Interviewer: Our target is a bacterial protein containing a response regulatory domain, and the binder is a nanobody.

The target sequence is: MTTALIVEDSLTDRNLLTSYLQKAGMTVKTAQSCEEALNIIQQMSLDVVFLDVVLPGQSGFEFCRDLKTNEDTRAIPIIICSTKDTEADKLWGSMLGADAYLTKPVDQQLLTQTVEQLIP

The starting nanobody is: QVQLQESGGGLVQAGGSLRLSCAASGYLVSDLIMAWYRQAPGKEREFVAAINGADNIKYADSVKGRFTISRDNAKNTVYLQMNSLKPEDTAVYYCAAFDWRSRDNTEYWGQGTQVTVSS

The two are predicted to dock like this:
Amino acid sequence: MTTALIVEDSLTDRNLLTSYLQKAGMTVKTAQSCEEALNIIQQMSLDVVFLDVVLPGQSGFEFCRDLKTNEDTRAIPIIICSTKDTEADKLWGSMLGADAYLTKPVDQQLLTQTVEQLIP
Amino acid sequence: QVQLQESGGGLVQAGGSLRLSCAASGYLVSDLIMAWYRQAPGKEREFVAAINGADNIKYADSVKGRFTISRDNAKNTVYLQMNSLKPEDTAVYYCAAFDWRSRDNTEYWGQGTQVTVSS
């Protein structure tokens, strides 16, 4: 069973991603903040995290870096999914350890391809 | 607040070398992602090289093998060693810093230094 966590405070964006991932055969958990996401990560095993970097509270870039430097979480693939769409934003994500970067509006085919590449 | 000052630009013949420096104040360069960008007249700014605090390095394909980015933490300075320079490398070179810990994800930019490569 493949389980994804979506970290996204927009209801519309959460629902869209949930629909795409469920159609790809995944179990989906959601969080609206980095703090809520951390609680879920600590309580269960996850195969991938979809992370919006524009969130209330902690920076999503900082959260990505924190997860990738912690031995307990660094193996979890992180896909940044955000309206921040410049080449600089994508570079920053990569330099902080993100495994992929998807810009909004999310293309379902590209999302599926990205997941297949990161989760065998 | 980060302040960035580039230096080391100038006029050089094709095939020559220059070393650019970016001195930072306000935060440690080891706590930031540091990058070089360049902009030729009439063109968009383009990525050249980046280094993070863990010494992970990335280069644009056009400069790979010719340019080297490095960091000196004691001097709080980032360098760009540019070898085998071509006329196509002529541009204003900008140092940039990304404070990924900031809520606003703040980017800082230097004023730029001119590099001119003559044939």

Where do they meet?

Designer: On a mostly helical surface. Target residues F61, L91, W92, M95 and L96 form a hydrophobic patch, accompanied by charged E62, R65 and D89 and a loop that includes V54 and S59. Every structure and binding outcome here is computed, and none is measured. Numbering is sequential along each chain, with no antibody scheme.

The binder's I33, A35 and F98 lie against target W92, while its A50, N52 and K58 meet M95. Its third binding loop, CDR3, supplies F98 as well as W100, N105 and E107. Each round starts from the incumbent, the best design so far.

Interviewer: Suppose I order F to I at position 98. Should it bind better or worse?

Designer: Worse, by prediction, so the starting design stays. The binder's phenylalanine touches both F61 and W92 on the target, whereas isoleucine keeps only W92. The shorter, branched side chain seems unable to span the two rings.

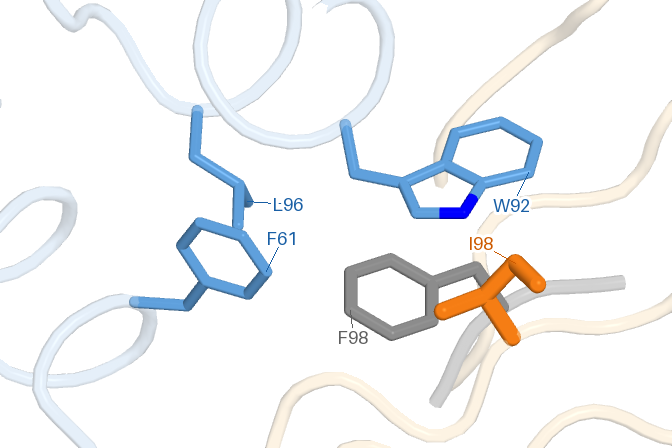
F to I at position 98, with the old side chain gray, the new one orange, and target F61, W92 and L96 blue. Throughout, dashed lines are the polar contacts of just the one model drawn; only those that persist from model to model count as bonds in the text.

Interviewer: Give a verdict on I to H at position 33 with N to D at position 105: tighter, looser or the same?

Designer: Much looser in the model, and neither is kept. Binder I33 originally touches target W92, M95 and L96, while N105 hydrogen-bonds to S59 and rests on F61. The variant cannot be placed reliably, so there are no new contacts to interpret, and neither replacement can be singled out.

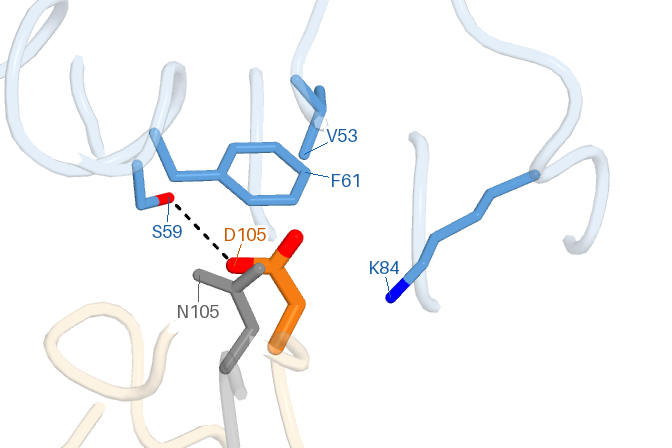
N to D at position 105, with target V53, S59, F61 and K84.

Interviewer: Does N to T at position 105 lose affinity?

Designer: No, predicted affinity is about preserved, and the incumbent stays. Threonine keeps the contact with target F61 but drops the hydrogen bond to S59, while binder R103 gains one to the backbone of target L55. Either the S59 bond matters little or the new one compensates.

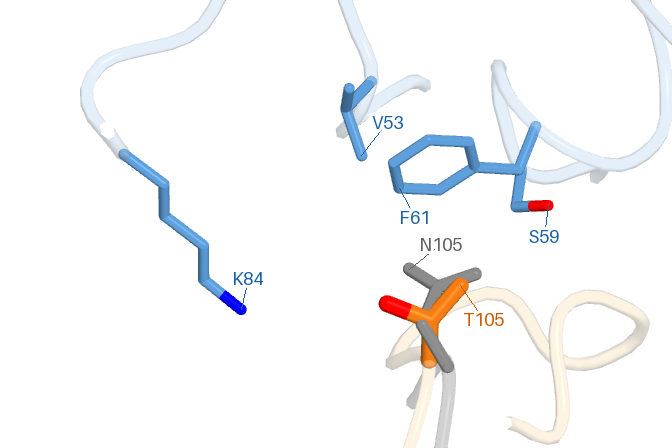
N to T at position 105, with target V53, S59, F61 and K84.

Interviewer: What is the impact of W to F at position 100?

Designer: Predicted binding strength increases, making this the incumbent. Phenylalanine retains tryptophan's contacts with target E62, R65 and L96, and its backbone gains a hydrogen bond to S59. Binder R101 also comes against target E62. The smaller ring may let CDR3 settle more snugly.

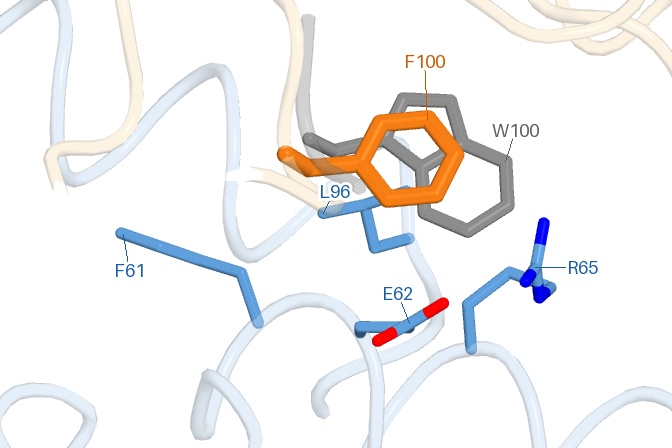
W to F at position 100, with target F61, E62, R65 and L96.

Interviewer: Would N to G at position 105 bind better or worse than that?

Designer: Better, the prediction says, and glycine is carried forward. It gives up asparagine's contacts with target S59 and F61, yet binder R103 bonds to the backbone of target L55, and binder E107 settles against W92. Removing the side chain plausibly gives neighbouring residues room or flexibility to fit.

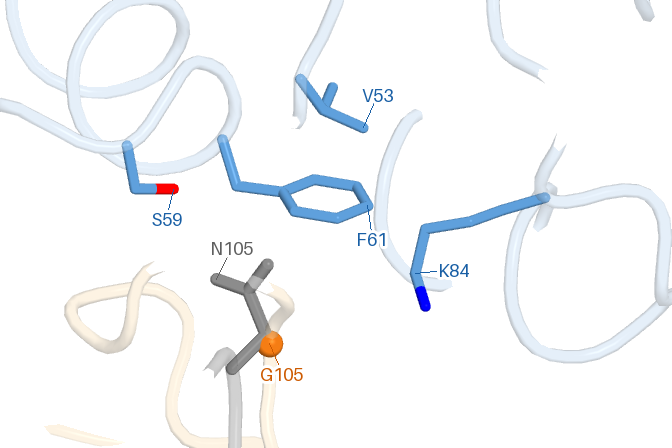
N to G at position 105, with target V53, S59, F61 and K84.

Interviewer: Tighter, looser or the same for G to D at position 53 with D to Y at position 104?

Designer: Tighter as modelled, so both join the incumbent. In CDR2, D53 forms a salt bridge with target R65, where glycine had no lasting contact. Position 104 trades a backbone hydrogen bond to target K84 for packing against V54. Binder Y37 and A96 gain contacts with target A88 and W92 respectively, though R103 loses its L55 bond. Either replacement, or both, could account for the gain.

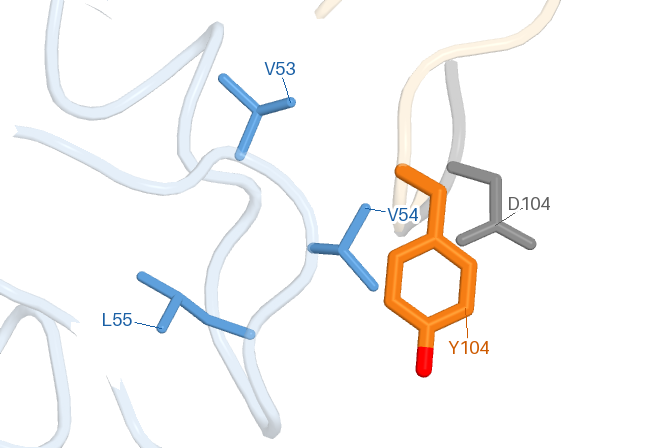
D to Y at position 104, with target V53, V54 and L55.

Interviewer: Is affinity lost with D to Y at position 53 and R to M at position 103?

Designer: No, computed affinity is about level, and the incumbent holds. Y53 exchanges the salt bridge for packing against target R65 and L96, and binder F100 gains contact with F61. Position 103 only grazes the target loop with either side chain. New packing may offset the lost charge pair.

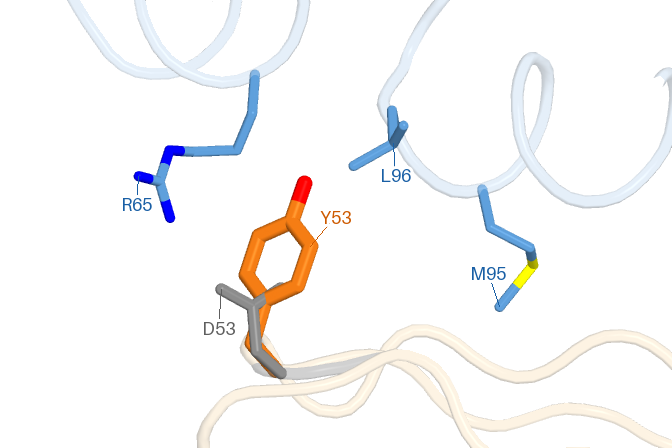
D to Y at position 53, with target R65, M95 and L96.

Interviewer: How does I to V at position 33 affect binding strength?

Designer: It is essentially unaffected in the prediction, so isoleucine stays. Valine is a carbon shorter but still reaches target W92, M95 and L96 from CDR1, and binder F98 picks up L96. A slightly smaller aliphatic side chain appears sufficient.

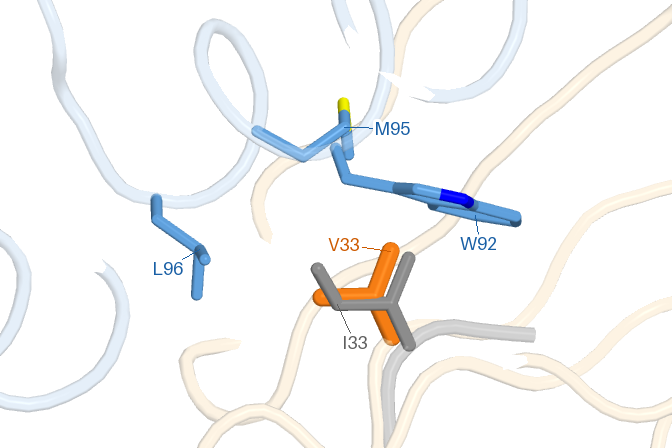
I to V at position 33, with target W92, M95 and L96.

Interviewer: If I choose G to Y at position 105, is binding better or worse?

Designer: Worse; predicted binding drops, and glycine remains. Glycine just brushes the target, while tyrosine lies against its F61 and K84. However, binder Y104 loses target V54, and binder E107 stops packing against W92. The large ring seems to make its own contacts at its neighbours' expense.

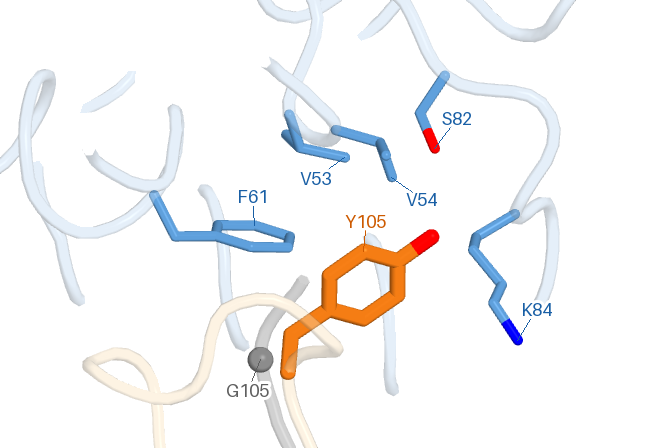
G to Y at position 105, with target V54, F61 and K84.

Interviewer: Your verdict on F to Y at position 98 with F to M at position 100?

Designer: Far looser, as computed, and the pair is dropped. Y98 still touches target F61 and W92. M100 keeps its packing and the bond to target S59, but lacks the backbone-to-backbone hydrogen bond that the incumbent's F100 makes with E62. That loss or the added hydroxyl could be responsible; this round cannot separate them.

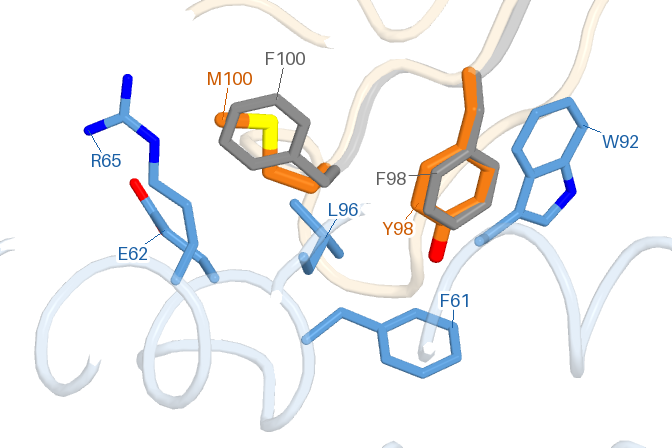
F to Y at position 98 and F to M at position 100, with target F61, E62, R65, W92 and L96.

Interviewer: Does F to M at position 98 with E to F at position 107 cost affinity?

Designer: Yes, a great deal of predicted affinity, so neither is adopted. M98 retains target F61 and W92 and adds L96. F107 lies against target A88, D89 and W92, removing a negative charge near D89 but also glutamate's hydrogen bond to W92. Binder Y37 loses target A88. Extra hydrophobic contact apparently cannot replace what the original pair supplies.

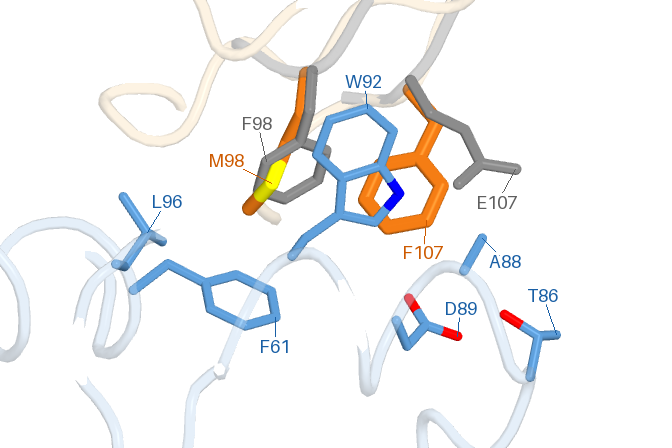
F to M at position 98 and E to F at position 107, with target F61, A88, D89, W92 and L96.

Interviewer: Identify the impact of F to V at position 98 with E to R at position 107.

Designer: Modelled binding strength decreases sharply, leaving the incumbent in place. Arginine forms a salt bridge with target D89, but the hydrogen bond to W92 disappears. Valine misses target F61, and binder Y37 loses L91. Complementary charges do not rescue this combination, although the blame cannot be divided.

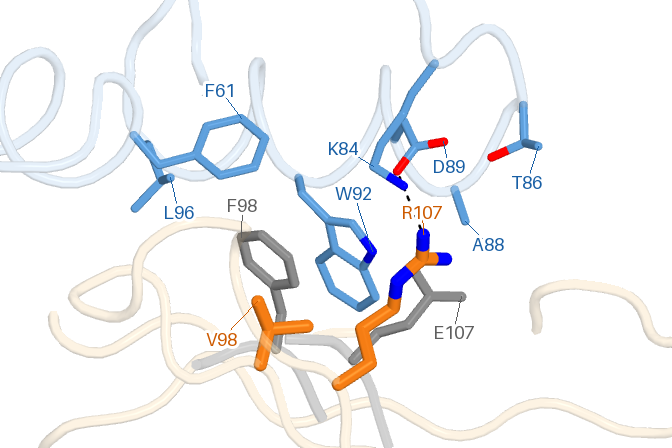
F to V at position 98 and E to R at position 107, with target F61, A88, D89 and W92.

Interviewer: Is D to G at position 55 better or worse for binding?

Designer: Neither; it is predicted to be about the same and is not retained. This CDR2 position has no persistent target contact in either form, which probably explains its tolerance. Binder A96 loses touch with target W92 at no evident cost.

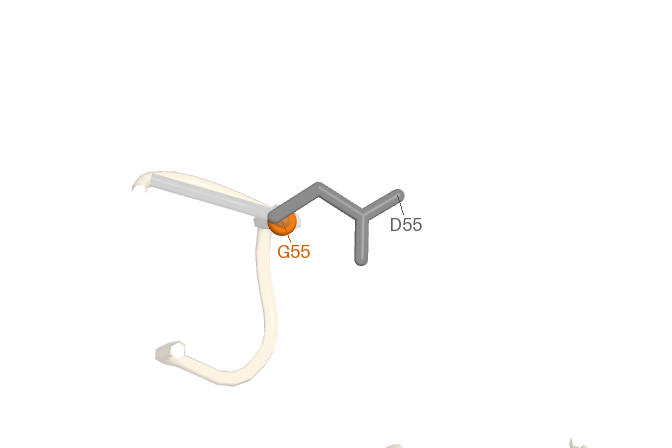
D to G at position 55, with no target residue near enough to draw.

Interviewer: And F to Y at position 98 alone: tighter, looser or the same?

Designer: Much looser in the prediction, so phenylalanine stays. The ring still meets target F61 and W92, but binder F100 loses its backbone bond with target E62. The only chemical addition is a hydroxyl, which may be hard to accommodate in these hydrophobic surroundings and may shift the loop. It is enough for a large drop without methionine at position 100.

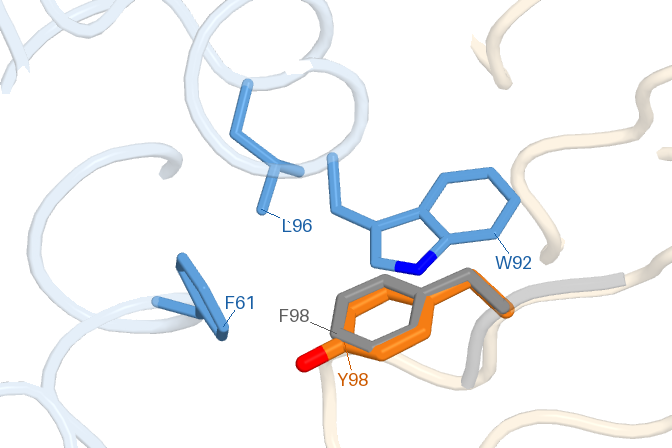
F to Y at position 98, with target F61, W92 and L96.

Interviewer: Does F to G at position 98 lose affinity?

Designer: Yes, the expected loss is large, and the incumbent stands. Glycine loses target F61 and scarcely reaches W92. Binder Y37 and A96 lose their respective contacts with A88 and W92, and E107 loses its hydrogen bond. Removing the ring probably leaves a cavity, which a new backbone bond from binder Y104 to target K84 cannot offset.

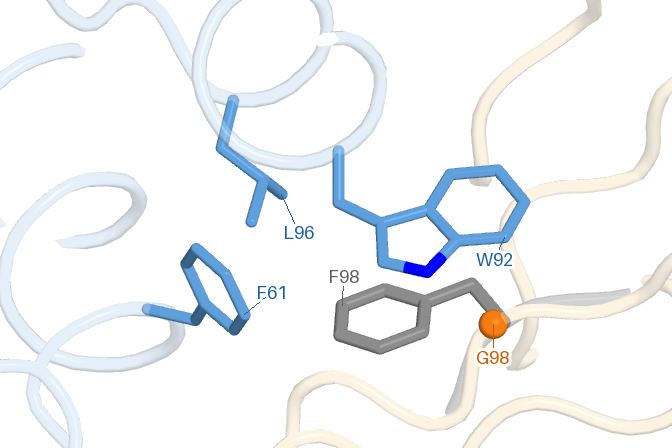
F to G at position 98, with target F61, W92 and L96.

Interviewer: What does A to Y at position 35 do to binding strength?

Designer: It falls steeply in the model, so alanine is kept in CDR1. Tyrosine still touches target W92 and adds a hydrogen bond to it, and binder R103 bonds to the L55 backbone. But binder Y37 loses target A88 and L91, and A96 loses W92. The likely problem is bulk wedging the surfaces apart.

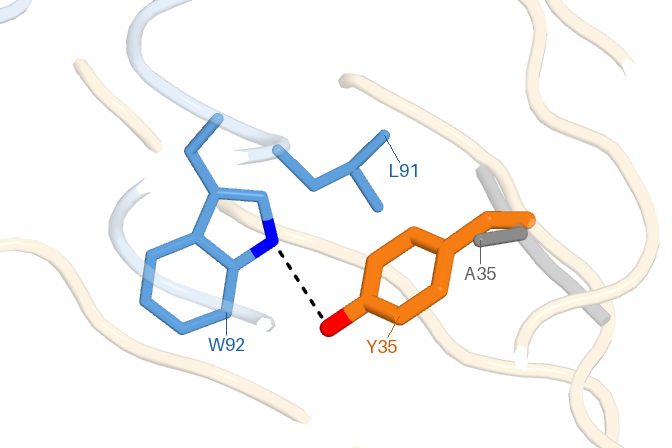
A to Y at position 35, with target L91 and W92.

Interviewer: I'm considering I to Y at position 33. Better or worse?

Designer: Far worse for predicted binding, and it is set aside. Tyrosine meets the same target W92, M95 and L96, but binder N52 loses its hydrogen bond to the M95 backbone, and A96 loses W92. Binder S102 and R103 gain hydrogen bonds to the target loop, yet the larger ring seems to disturb the fit along the helix.

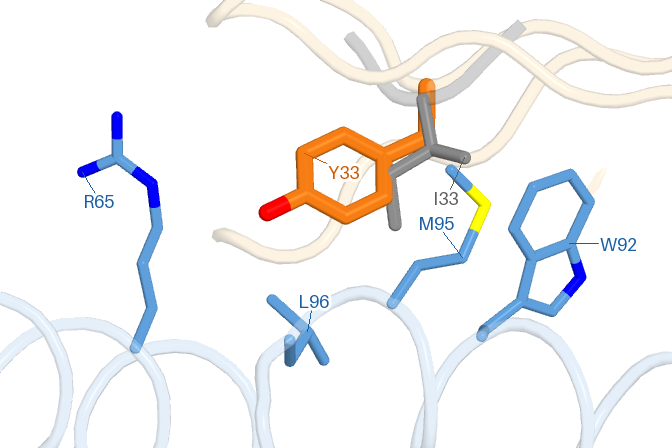
I to Y at position 33, with target R65, W92, M95 and L96.

Interviewer: What is the verdict on E to L at position 107?

Designer: Much looser, by prediction, so glutamate remains. Leucine keeps contact with target W92 and removes the like-charge pairing with D89, but its side chain cannot hydrogen-bond. Binder Y37 loses target A88 and L91, and A96 loses W92. I infer that glutamate's bond to W92 helps align this region and outweighs the repulsion.

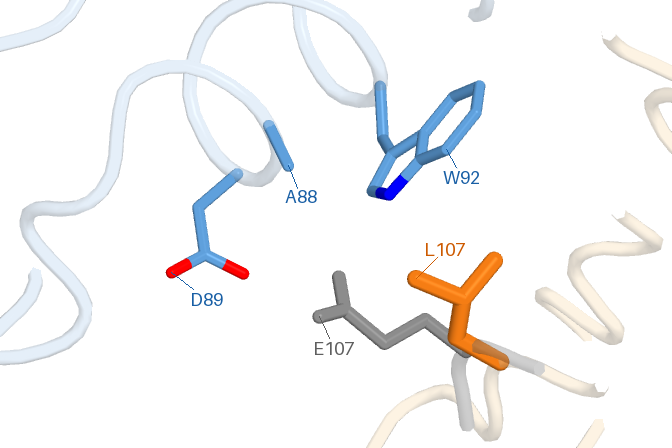
E to L at position 107, with target A88, D89 and W92.

Interviewer: Is any affinity lost with F to N at position 98?

Designer: Yes, computed affinity falls, and the incumbent is unchanged. Asparagine touches target W92 but not F61, while binder S102 gains a backbone bond to S59. As with isoleucine, failure to span both rings is a plausible cause. The contacts don't clearly explain why both fare less badly than tyrosine.

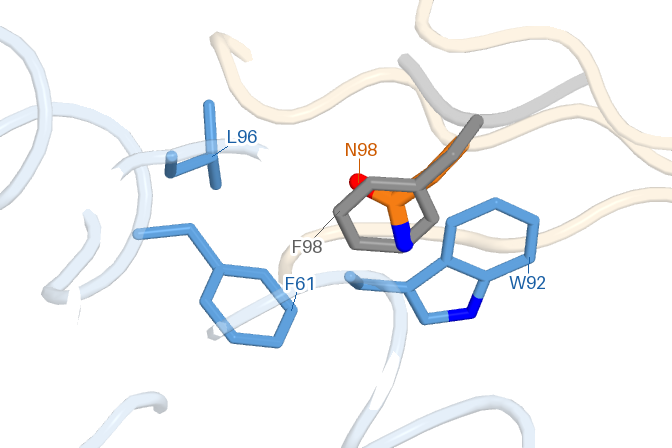
F to N at position 98, with target F61, W92 and L96.

Interviewer: Which design is best overall?

Designer: The incumbent from round six. It carries W to F at position 100, N to G at position 105, G to D at position 53 and D to Y at position 104. Its predicted binding is far better than the starting design's, and its interface is modelled with confidence.

Its sequence is: QVQLQESGGGLVQAGGSLRLSCAASGYLVSDLIMAWYRQAPGKEREFVAAINDADNIKYADSVKGRFTISRDNAKNTVYLQMNSLKPEDTAVYYCAAFDFRSRYGTEYWGQGTQVTVSS

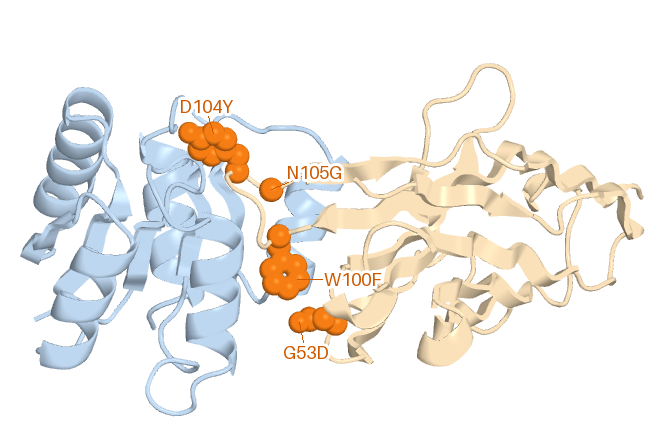
The whole final complex, with the target pale blue, the binder pale orange, and side chains that differ from the start as orange spheres.

Interviewer: So what does this target want from a binder?

Designer: The predictions favor a close fit around target W92 and its hydrophobic neighbours. On the binder, that means phenylalanine at 98 to span target F61 and W92, small alanine at 35, and isoleucine or valine at 33. Glutamate at 107 is favored, probably for its hydrogen bond to W92, despite target D89 nearby.

Around that core, they favor phenylalanine over tryptophan at binder position 100, against target E62, R65 and L96, and glycine at 105. Aspartate at 53 and tyrosine at 104 are favored as a pair, reaching target R65 and V54, although binder positions 53, 55 and 103 appear to allow some variation.

They argue against bulky rings at binder positions 33, 35 and 105, against shrinking F98 or adding a hydroxyl to it, and against a purely hydrophobic side chain at 107. On this surface, a new contact seldom seems to pay if it displaces the packing around it.